# Antibody substitutions at the surface of a nitrite reductase subunit

The target was the nitrite reductase (NADH) small subunit from Mycobacteriales.

Target sequence: MTVIDSHTSVPNDLSRDWTPACTLDALIPGRGVAVLLRGGTQAALFLLDDGRLFAVGNIDPYGRAAVMSRGLVGDRGGEPTVASPLLKQVFSLVDGRCLDDAEVSLGSFEVATVEGVVLVRGGST

Starting antibody Fv, numbered sequentially along each chain: VH: QVQLQESGPGLVKPSETLSLTCTVSGFSRIDNAMHWVRQAPGKGLEWLGVINILRRTTYNTPFTSRLTISVDTSKNQFSLKLSSVTAADTAVYYCARAYNGAFDHWGQGTLVTVSS VL: EIVLTQSPDFQSVTPKEKVTITCRASQSVGYSLHWYQQKPDQSPKLLIKHASTLESGIPSRFSGSGSGTDFTLTINSLEAEDAATYYCQQSTKNLATFGQGTKLEIK

This is the structural model for those sequences.
């Protein structure tokens, strides 16, 4: 599911690989939203209660479904995490890695805010 | 490219309020988490506090009664006020931007001396 | 409060040698630990983020490892320009704590 917000312009000093996702006011702390990036990749964007923003891949690699934006946000030993709503695997919000399987990752995306608009940069790390 | 610049008086009298401003230019307006860190001469780095993108502040425990961090979005500026200063507050003061908890951009720092 | 303890406080080292600096946290910080270099009269400079990720523009002789409570910064063939003070920093829950610093000098 793509969430494309109203016509919020991106300042000239941002590269074209940044996708406007939504206004910050549209995010609910502790919840995620799906974002269709420029280029067709789907990210899951999360706002945490402490104001941090993270974006990871939205495709659950075990269930092969675009559901990670609906995952349960948590914390494991100081690491912010999201658990798949389908299969309960736990992933780092920082870099997308599965905490219990080093060979699996969601990928991660840079997030920025400019004038109250949340932007996600294409290209998984 | 993000640029951070601290400004304010270099000399503050004991018991007065230290007031500094961090001006942010470039891509990262003031919507990212912004921190203040200080370093007394010859000493290590000491975190003071943060204002996050939700405009919520968190202060290091020793400073909770004396420290105020605020933002002026119209001027793209972050401010620090530290009340009731003593000689122990003499330090270089840095503003720094955090991304995912790492301080990837730092101002050049400004020395504040607390002296009569 | 999370306390970060670095070892050693000071080390005198010879160019081309391998240098190891450790940082121990009083409680787990996951991978939310970062390393900085600070030269005299300069701002700190980010070297390693999230325990092991090299910051863009930092020479590959720097590396980081560890998780939880025990972390290591390694300089794998010391250059003269690496003489500096090094700090670890944790970032759990949008808070920050710095280690006390490790000063490296060239013999």
């Amino acid at each position: 599911m793509t969430v494309i917000d109203s016509h919020t312009s991106v300042p000239n000093d941002l590269s074209r690989d940044w996708t406007p996702a939504c206004t910050l006011d549209a995010l609910i702390p502790g919840r995620g939203v799906a974002v269709l990036l420029r280029g067709g990749t789907q990210a899951a964007l999360f706002l945490l209660d402490d104001g941090r923003l993270f974006a990871v891949g939205n495709i659950d690699p075990y269930g092969r479904a675009a559901v990670m934006s609906r995952g349960l946000v948590g914390d494991r030993g100081g690491e912010p995490t999201v658990a798949s709503p389908l299969l309960k695997q736990v992933f780092s919000l920082v870099d997308g890695r599965c905490l219990d399987d080093a060979e699996v990752s969601l990928g991660s995306f840079e997030v920025a805010t400019v004038e109250g608009v949340v932007l996600v940069r294409g290209g998984s790390t | 490219q993000v640029q951070l610049q601290e400004s304010g008086p270099g000399l503050v009298k004991p018991s007065e309020t230290l007031s500094l401003t961090c001006t942010v230019s470039g891509f990262s307006r003031i919507d990212n988490a912004m921190h203040w860190v200080r370093q007394a001469p010859g000493k290590g780095l000491e975190w003071l506090g943060v204002i996050n993108i939700l405009r919520r502040t968190t202060y290091n425990t020793p400073f909770t009664s004396r420290l105020t961090i605020s933002v002026d979005t119209s001027k793209n500026q972050f401010s620090l006020k530290l009340s009731s200063v003593t000689a122990a507050d003499t330090a270089v003061y840095y503003c720094a931007r955090a991304y995912n908890g790492a301080f990837d951009h730092w101002g050049q720092g400004t020395l504040v001396t607390v002296s009569s | 409060e999370i306390v970060l303890t670095q070892s050693p406080d000071f080390q005198s080292v010879t160019p081309k040698e391998k240098v190891t600096i450790t940082c121990r946290a009083s409680q787990s910080v996951g991978y939310s630990l970062h390393w900085y270099q600070q030269k005299p009269d300069q701002s700190p400079k980010l070297l390693i983020k999230h325990a092991s990720t090299l910051e863009s523009g930092i020479p590959s002789r720097f590396s980081g490892s560890g998780s939880g409570t025990d972390f290591t910064l390694t300089i794998n063939s010391l250059e003269a320009e690496d003489a500096a003070t090094y700090y670890c920093q944790q970032s759990t829950k949008n808070l920050a704590t710095f280690g006390q610093g490790t000063k490296l000098e060239i013999k």

All structures and binding outcomes here were computed predictions, not measurements.

## The first light-chain loop and the first two heavy-chain loops

The first candidate carried L:S32Q (L: and H: mark the antibody's light and heavy chains; target residues have no prefix). L:Ser32 had only grazed Gly78 and Glu79. Predicted binding was much weaker than for the starting design, which remained the incumbent, or best so far. No reliable pose emerged, perhaps because glutamine needed more room than serine had left.

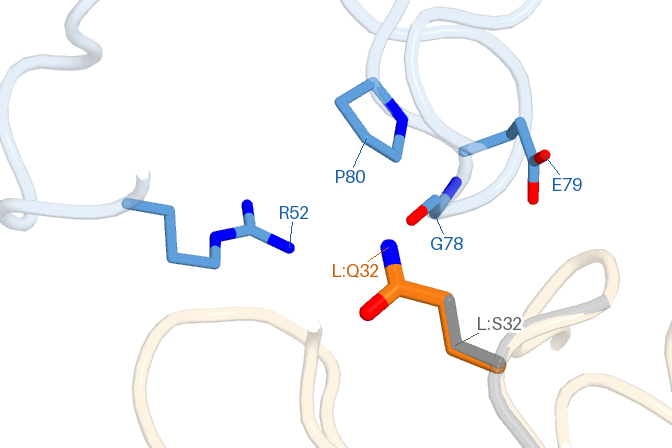
L:S32Q overlaid on the incumbent's pose near Gly78 and Glu79, with the old side chain gray, the new one orange and target residues blue. Dashes in these pictures mark polar contacts in a single prediction; a bond that most other predictions lack is treated as absent in the text.

H:R29Y replaced an arginine that brushed Val114 and Glu115. Predicted binding weakened, and the candidate could not be placed with confidence. A rigid ring may have fitted less easily than a flexible chain.

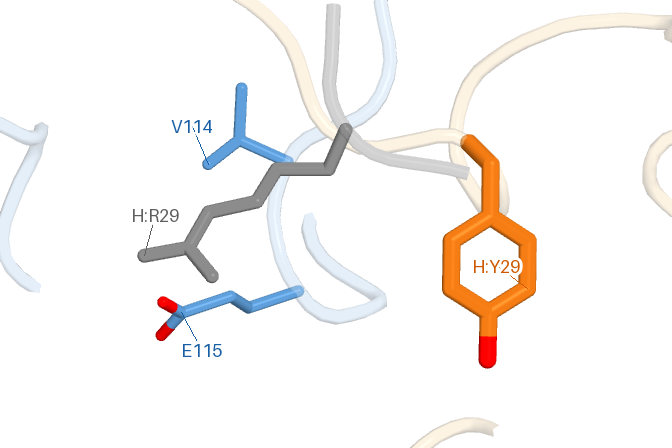
H:R29Y overlaid on the incumbent's pose beside Val114 and Glu115.

H:D31N exchanged an aspartate resting against Thr113 for its neutral amide. The result was much weaker predicted binding, with no dependable pose. The contacts did not explain why so conservative a substitution cost so much.

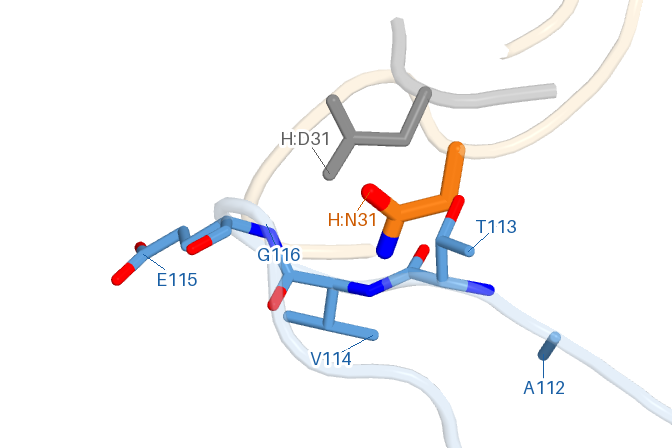
H:D31N overlaid on the incumbent's pose near Thr113 and Val114.

H:L54G removed a side chain that lay against Gly51. Binding was predicted to be weaker, and the pose became uncertain. Glycine probably gave up useful nonpolar contact and may also have loosened the loop.

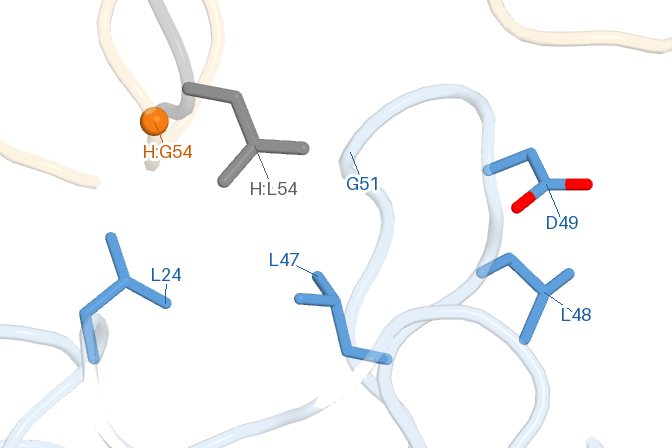
H:L54G with Leu24, Leu47 and Gly51.

H:F27V shrank a phenylalanine that touched Leu14, Trp18, Ala112 and Val114 while its backbone hydrogen-bonded to Asp13. Predicted binding was essentially unchanged, so the incumbent stayed. Valine made no consistent contact, but the antibody shifted and H:Ser28 gained a hydrogen bond to Glu115, possibly offsetting the loss.

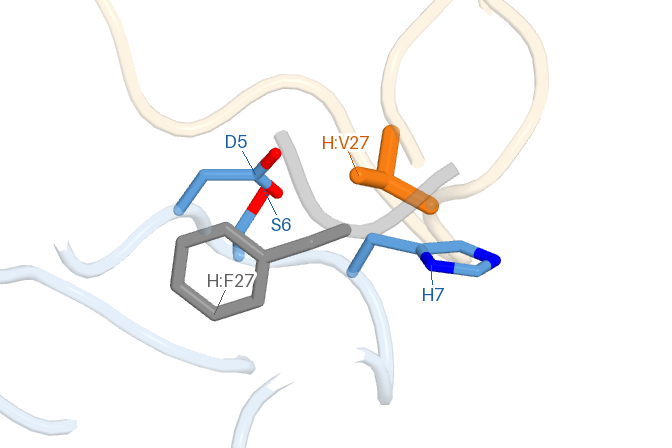
H:F27V near Asp5, Ser6 and His7, with the incumbent overlaid on the new pose.

L:Y31S replaced a tyrosine that leaned on Glu79 and Arg97 and hydrogen-bonded to Glu79 through its own backbone. Predicted binding was much stronger, and this candidate became the incumbent. Serine kept the backbone bond and added a second bond to Glu79, while H:Asn100 gained one to the backbone of Leu53. A short hydroxyl-bearing side chain probably suited the acidic glutamate better than a bulky ring did.

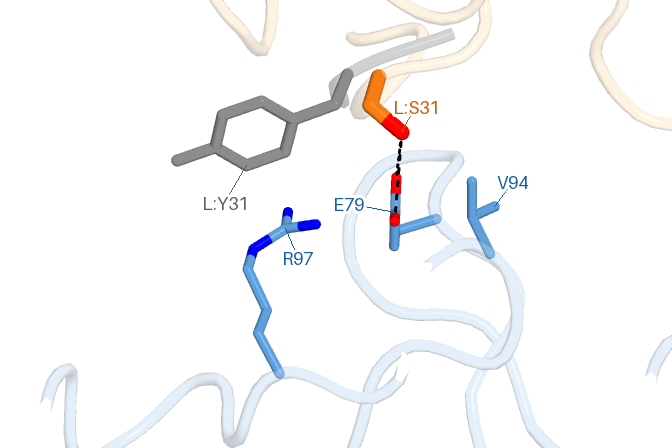
L:Y31S with Glu79, Val94 and Arg97.

## Loops along the target's backbone

On this new background, H:R56K altered an arginine that hydrogen-bonded to the backbone of Asp49. Predicted binding held about level, and arginine was retained. Lysine found no lasting contact, suggesting that this hydrogen bond contributed little.

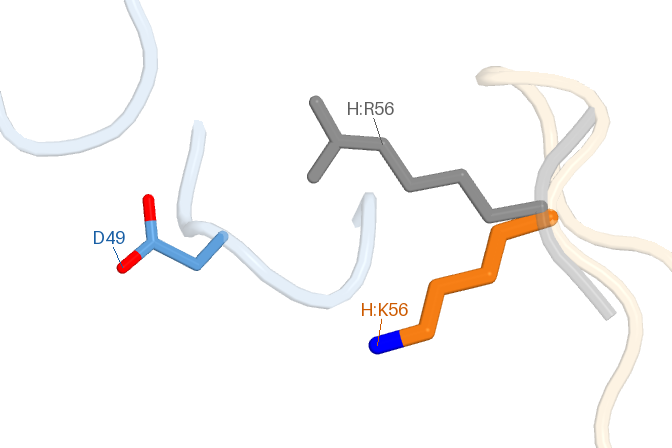
H:R56K beside Asp49.

H:Y99W enlarged a tyrosine that sat against Val111 and hydrogen-bonded to its backbone. Much weaker predicted binding followed. Tryptophan held no stable contact, the bond from H:Asn100 to Leu53 disappeared, and L:Ser28 lost its packing against Gly77. The larger ring, lacking tyrosine's hydroxyl, apparently disturbed the seating of both chains.

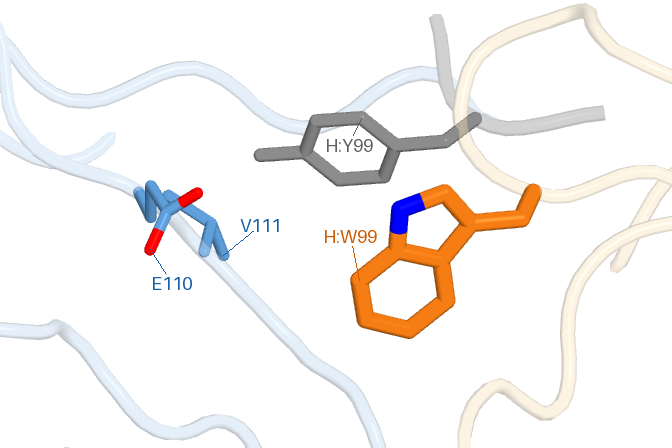
H:Y99W with Glu110 and Val111.

L:S28N changed a serine that nestled against Gly77 and hydrogen-bonded to its backbone. This candidate was predicted to bind much more weakly. Asparagine scarcely met Gly77, and the pose moved. Although both side chains can form hydrogen bonds, serine's shorter reach probably matched this close approach.

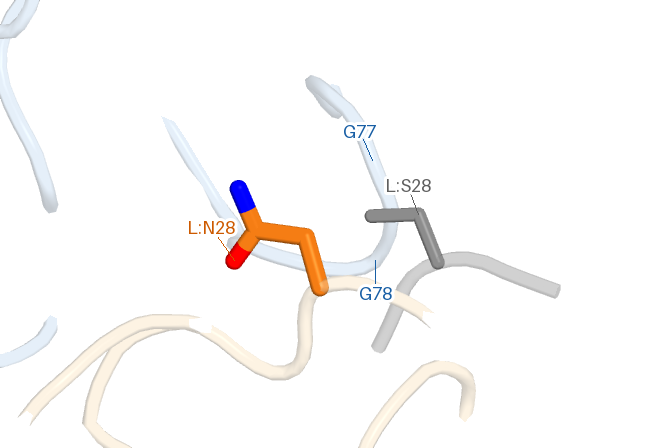
L:S28N with Gly77 and Gly78.

H:I53F put an aromatic ring where isoleucine had contacted Leu24 and Gly51. Predicted binding came out weaker. Phenylalanine kept both partners and also reached Leu47, but the antibody shifted. Accommodating the ring may have cost more than the added contact returned.

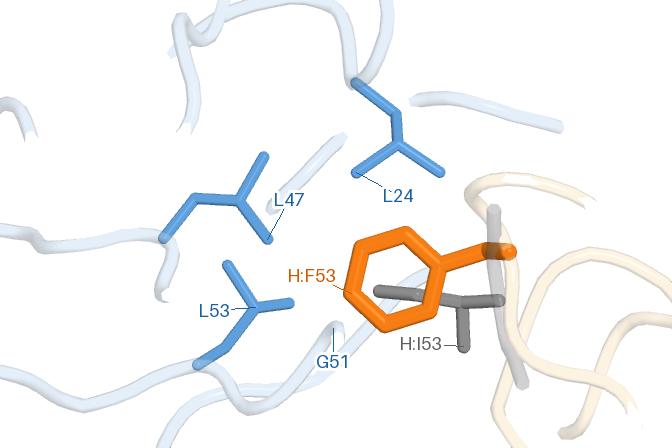
H:I53F among Leu24, Leu47, Gly51 and Leu53.

H:N52S shortened an asparagine that hydrogen-bonded to the backbone of Asp50. There was little difference in predicted binding, and the incumbent stood. Serine only skimmed Asp50, but L:Asn94 gained contact with Arg52, which may have compensated.

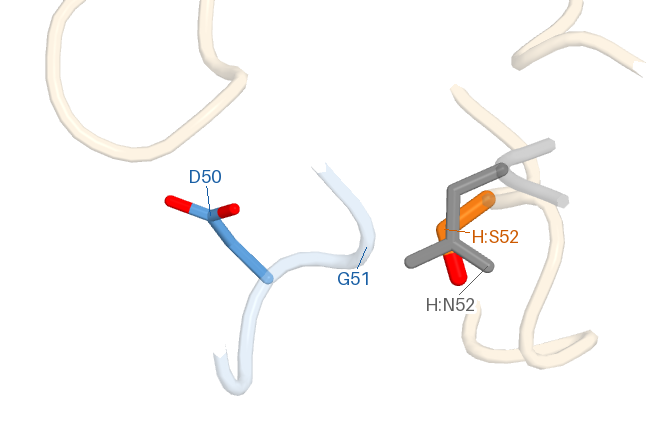
H:N52S beside Asp50 and Gly51.

## The heavy-chain loop beside Thr113

H:R29H revisited an arginine that now lightly touched Thr113 and Val114. Predicted binding was much weaker, and no trustworthy pose was found. With tyrosine also disfavored, the position seemed to tolerate rings poorly, although arginine's sparse contacts did not reveal why.

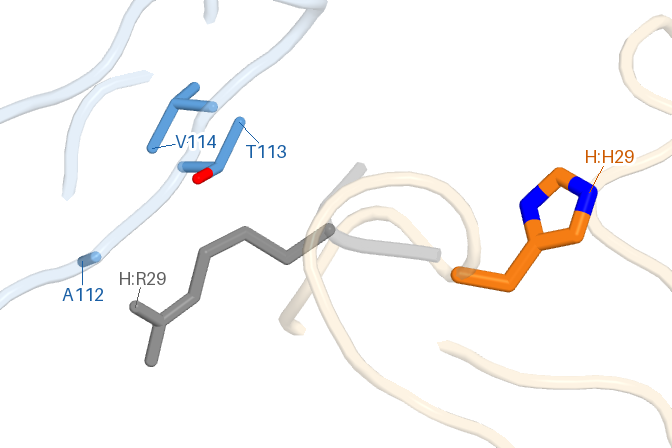
H:R29H overlaid on the incumbent's pose near Ala112, Thr113 and Val114.

H:D31R reversed the charge of the aspartate lying against Thr113. Predicted binding strengthened, and the substitution joined L:Y31S in the incumbent. Arginine kept the packing and added a backbone-to-backbone hydrogen bond with Thr113, while L:Asn94 came against Arg52. Since asparagine had fared poorly on the earlier background, merely removing negative charge was an unlikely explanation. Arginine may instead have helped align the two backbones.

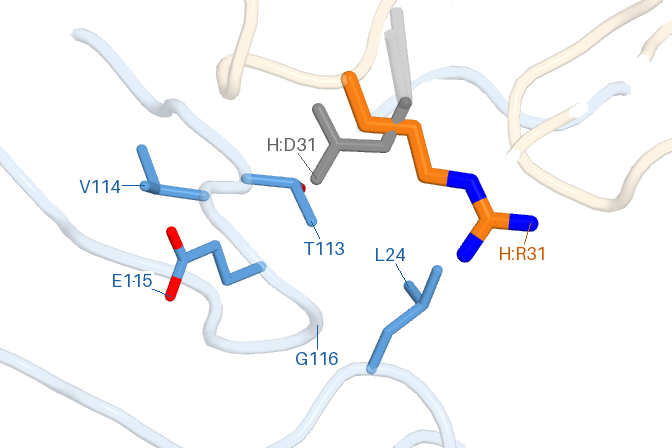
H:D31R with Leu24, Thr113 and Glu115.

## The surface around Asp49, Phe54 and Val94

H:R56Y placed a ring where arginine had hydrogen-bonded to the backbone of Asp49. Against the updated incumbent, predicted binding was weaker. Tyrosine made only glancing contact with Asp49, and L:Asn94 lost its packing against Arg52. Lysine had surrendered the same hydrogen bond without evident cost, so the ring's shape or the missing positive charge was the likelier cause.

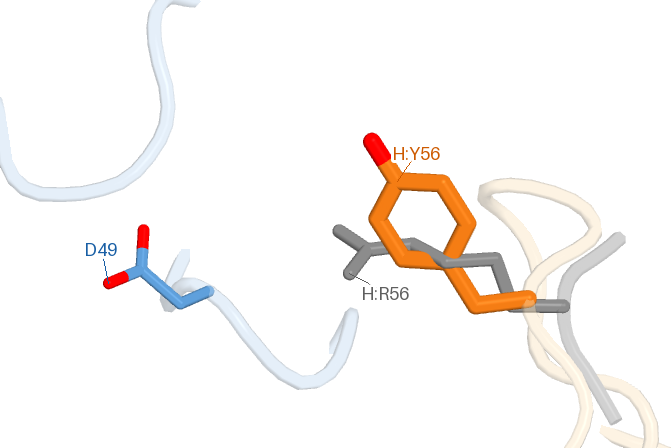
H:R56Y beside Asp49.

L:H50M swapped a histidine resting on Val94 for a flexible, nonpolar side chain. The substitution weakened predicted binding. Methionine still met Val94 and H:Asn100 gained contact with Arg52, but L:Asn94 lost both its packing against Arg52 and its hydrogen bond to the backbone of Asp50. The penalty therefore seemed to arise away from the substituted position.

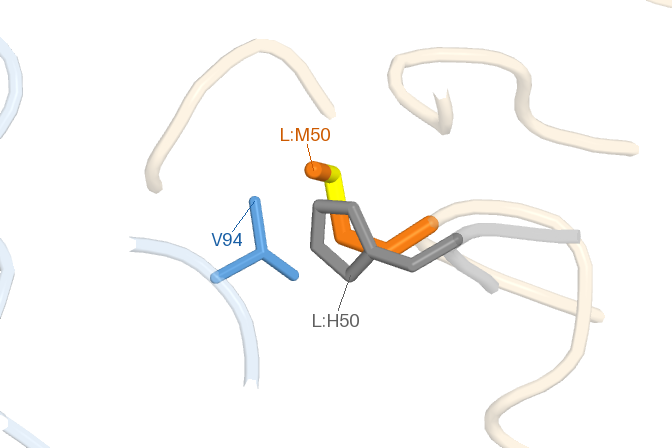
L:H50M beside Val94.

H:N100Q added a methylene group to an asparagine that contacted Phe54 and hydrogen-bonded to the backbone of Leu53. Stronger predicted binding made this candidate the incumbent. Glutamine kept the same interactions, so the contacts alone did not explain the gain. Its extra reach may have allowed a more relaxed geometry.

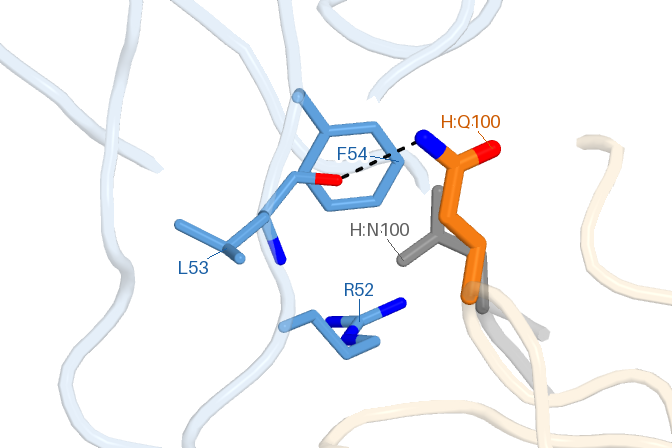
H:N100Q with Arg52, Leu53 and Phe54.

## The interface as a whole

The best design overall carried L:Y31S/H:D31R/H:N100Q. Its interface was modelled with confidence, and its predicted binding was much stronger than that of the starting design.

Final sequence: VH: QVQLQESGPGLVKPSETLSLTCTVSGFSRIRNAMHWVRQAPGKGLEWLGVINILRRTTYNTPFTSRLTISVDTSKNQFSLKLSSVTAADTAVYYCARAYQGAFDHWGQGTLVTVSS VL: EIVLTQSPDFQSVTPKEKVTITCRASQSVGSSLHWYQQKPDQSPKLLIKHASTLESGIPSRFSGSGSGTDFTLTINSLEAEDAATYYCQQSTKNLATFGQGTKLEIK

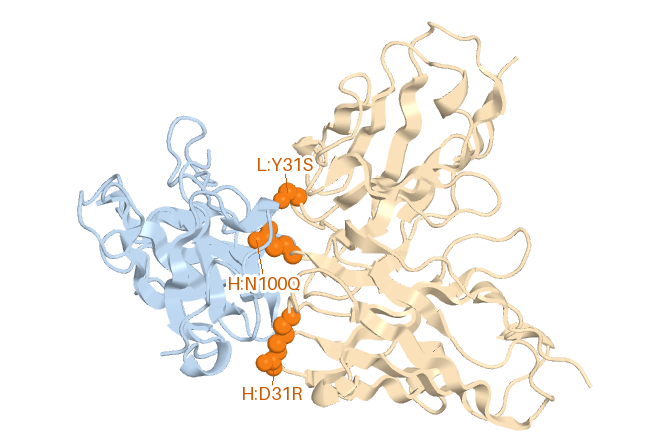
The final complex, with the target pale blue, the antibody pale orange and the side chains changed by L:Y31S/H:D31R/H:N100Q as orange spheres.

The predictions favored polar side chains of the right length, many of them bonding to the target's backbone. Along Gly77 to Glu79, that meant small residues: L:Ser28, L:Ser31 and L:Ser32 each outperformed a larger alternative. In the third heavy-chain loop, it meant H:Tyr99 reaching Val111 and H:Gln100 reaching Leu53 while lying against Phe54.

Beside Thr113 and Glu115, the predictions preferred long, flexible arginines. H:Arg31 and H:Arg29, respectively, packed against these residues and paired backbones with them in the final model. The nonpolar patch of Leu24, Leu47 and Gly51 suited the aliphatic H:Ile53 and H:Leu54, and L:His50 was preferred to methionine at Val94. The final model also showed a salt bridge from L:Lys93 to Asp75 and contacts from L:Asn94 to Asp50 and Arg52, though neither position was varied.

There was latitude for valine in place of H:Phe27, serine for H:Asn52 and lysine for H:Arg56. The predictions argued against bulk near Gly77 to Glu79, rings in place of H:Arg29, H:Ile53 or H:Arg56, and the substitutions H:Y99W, H:L54G and H:D31N.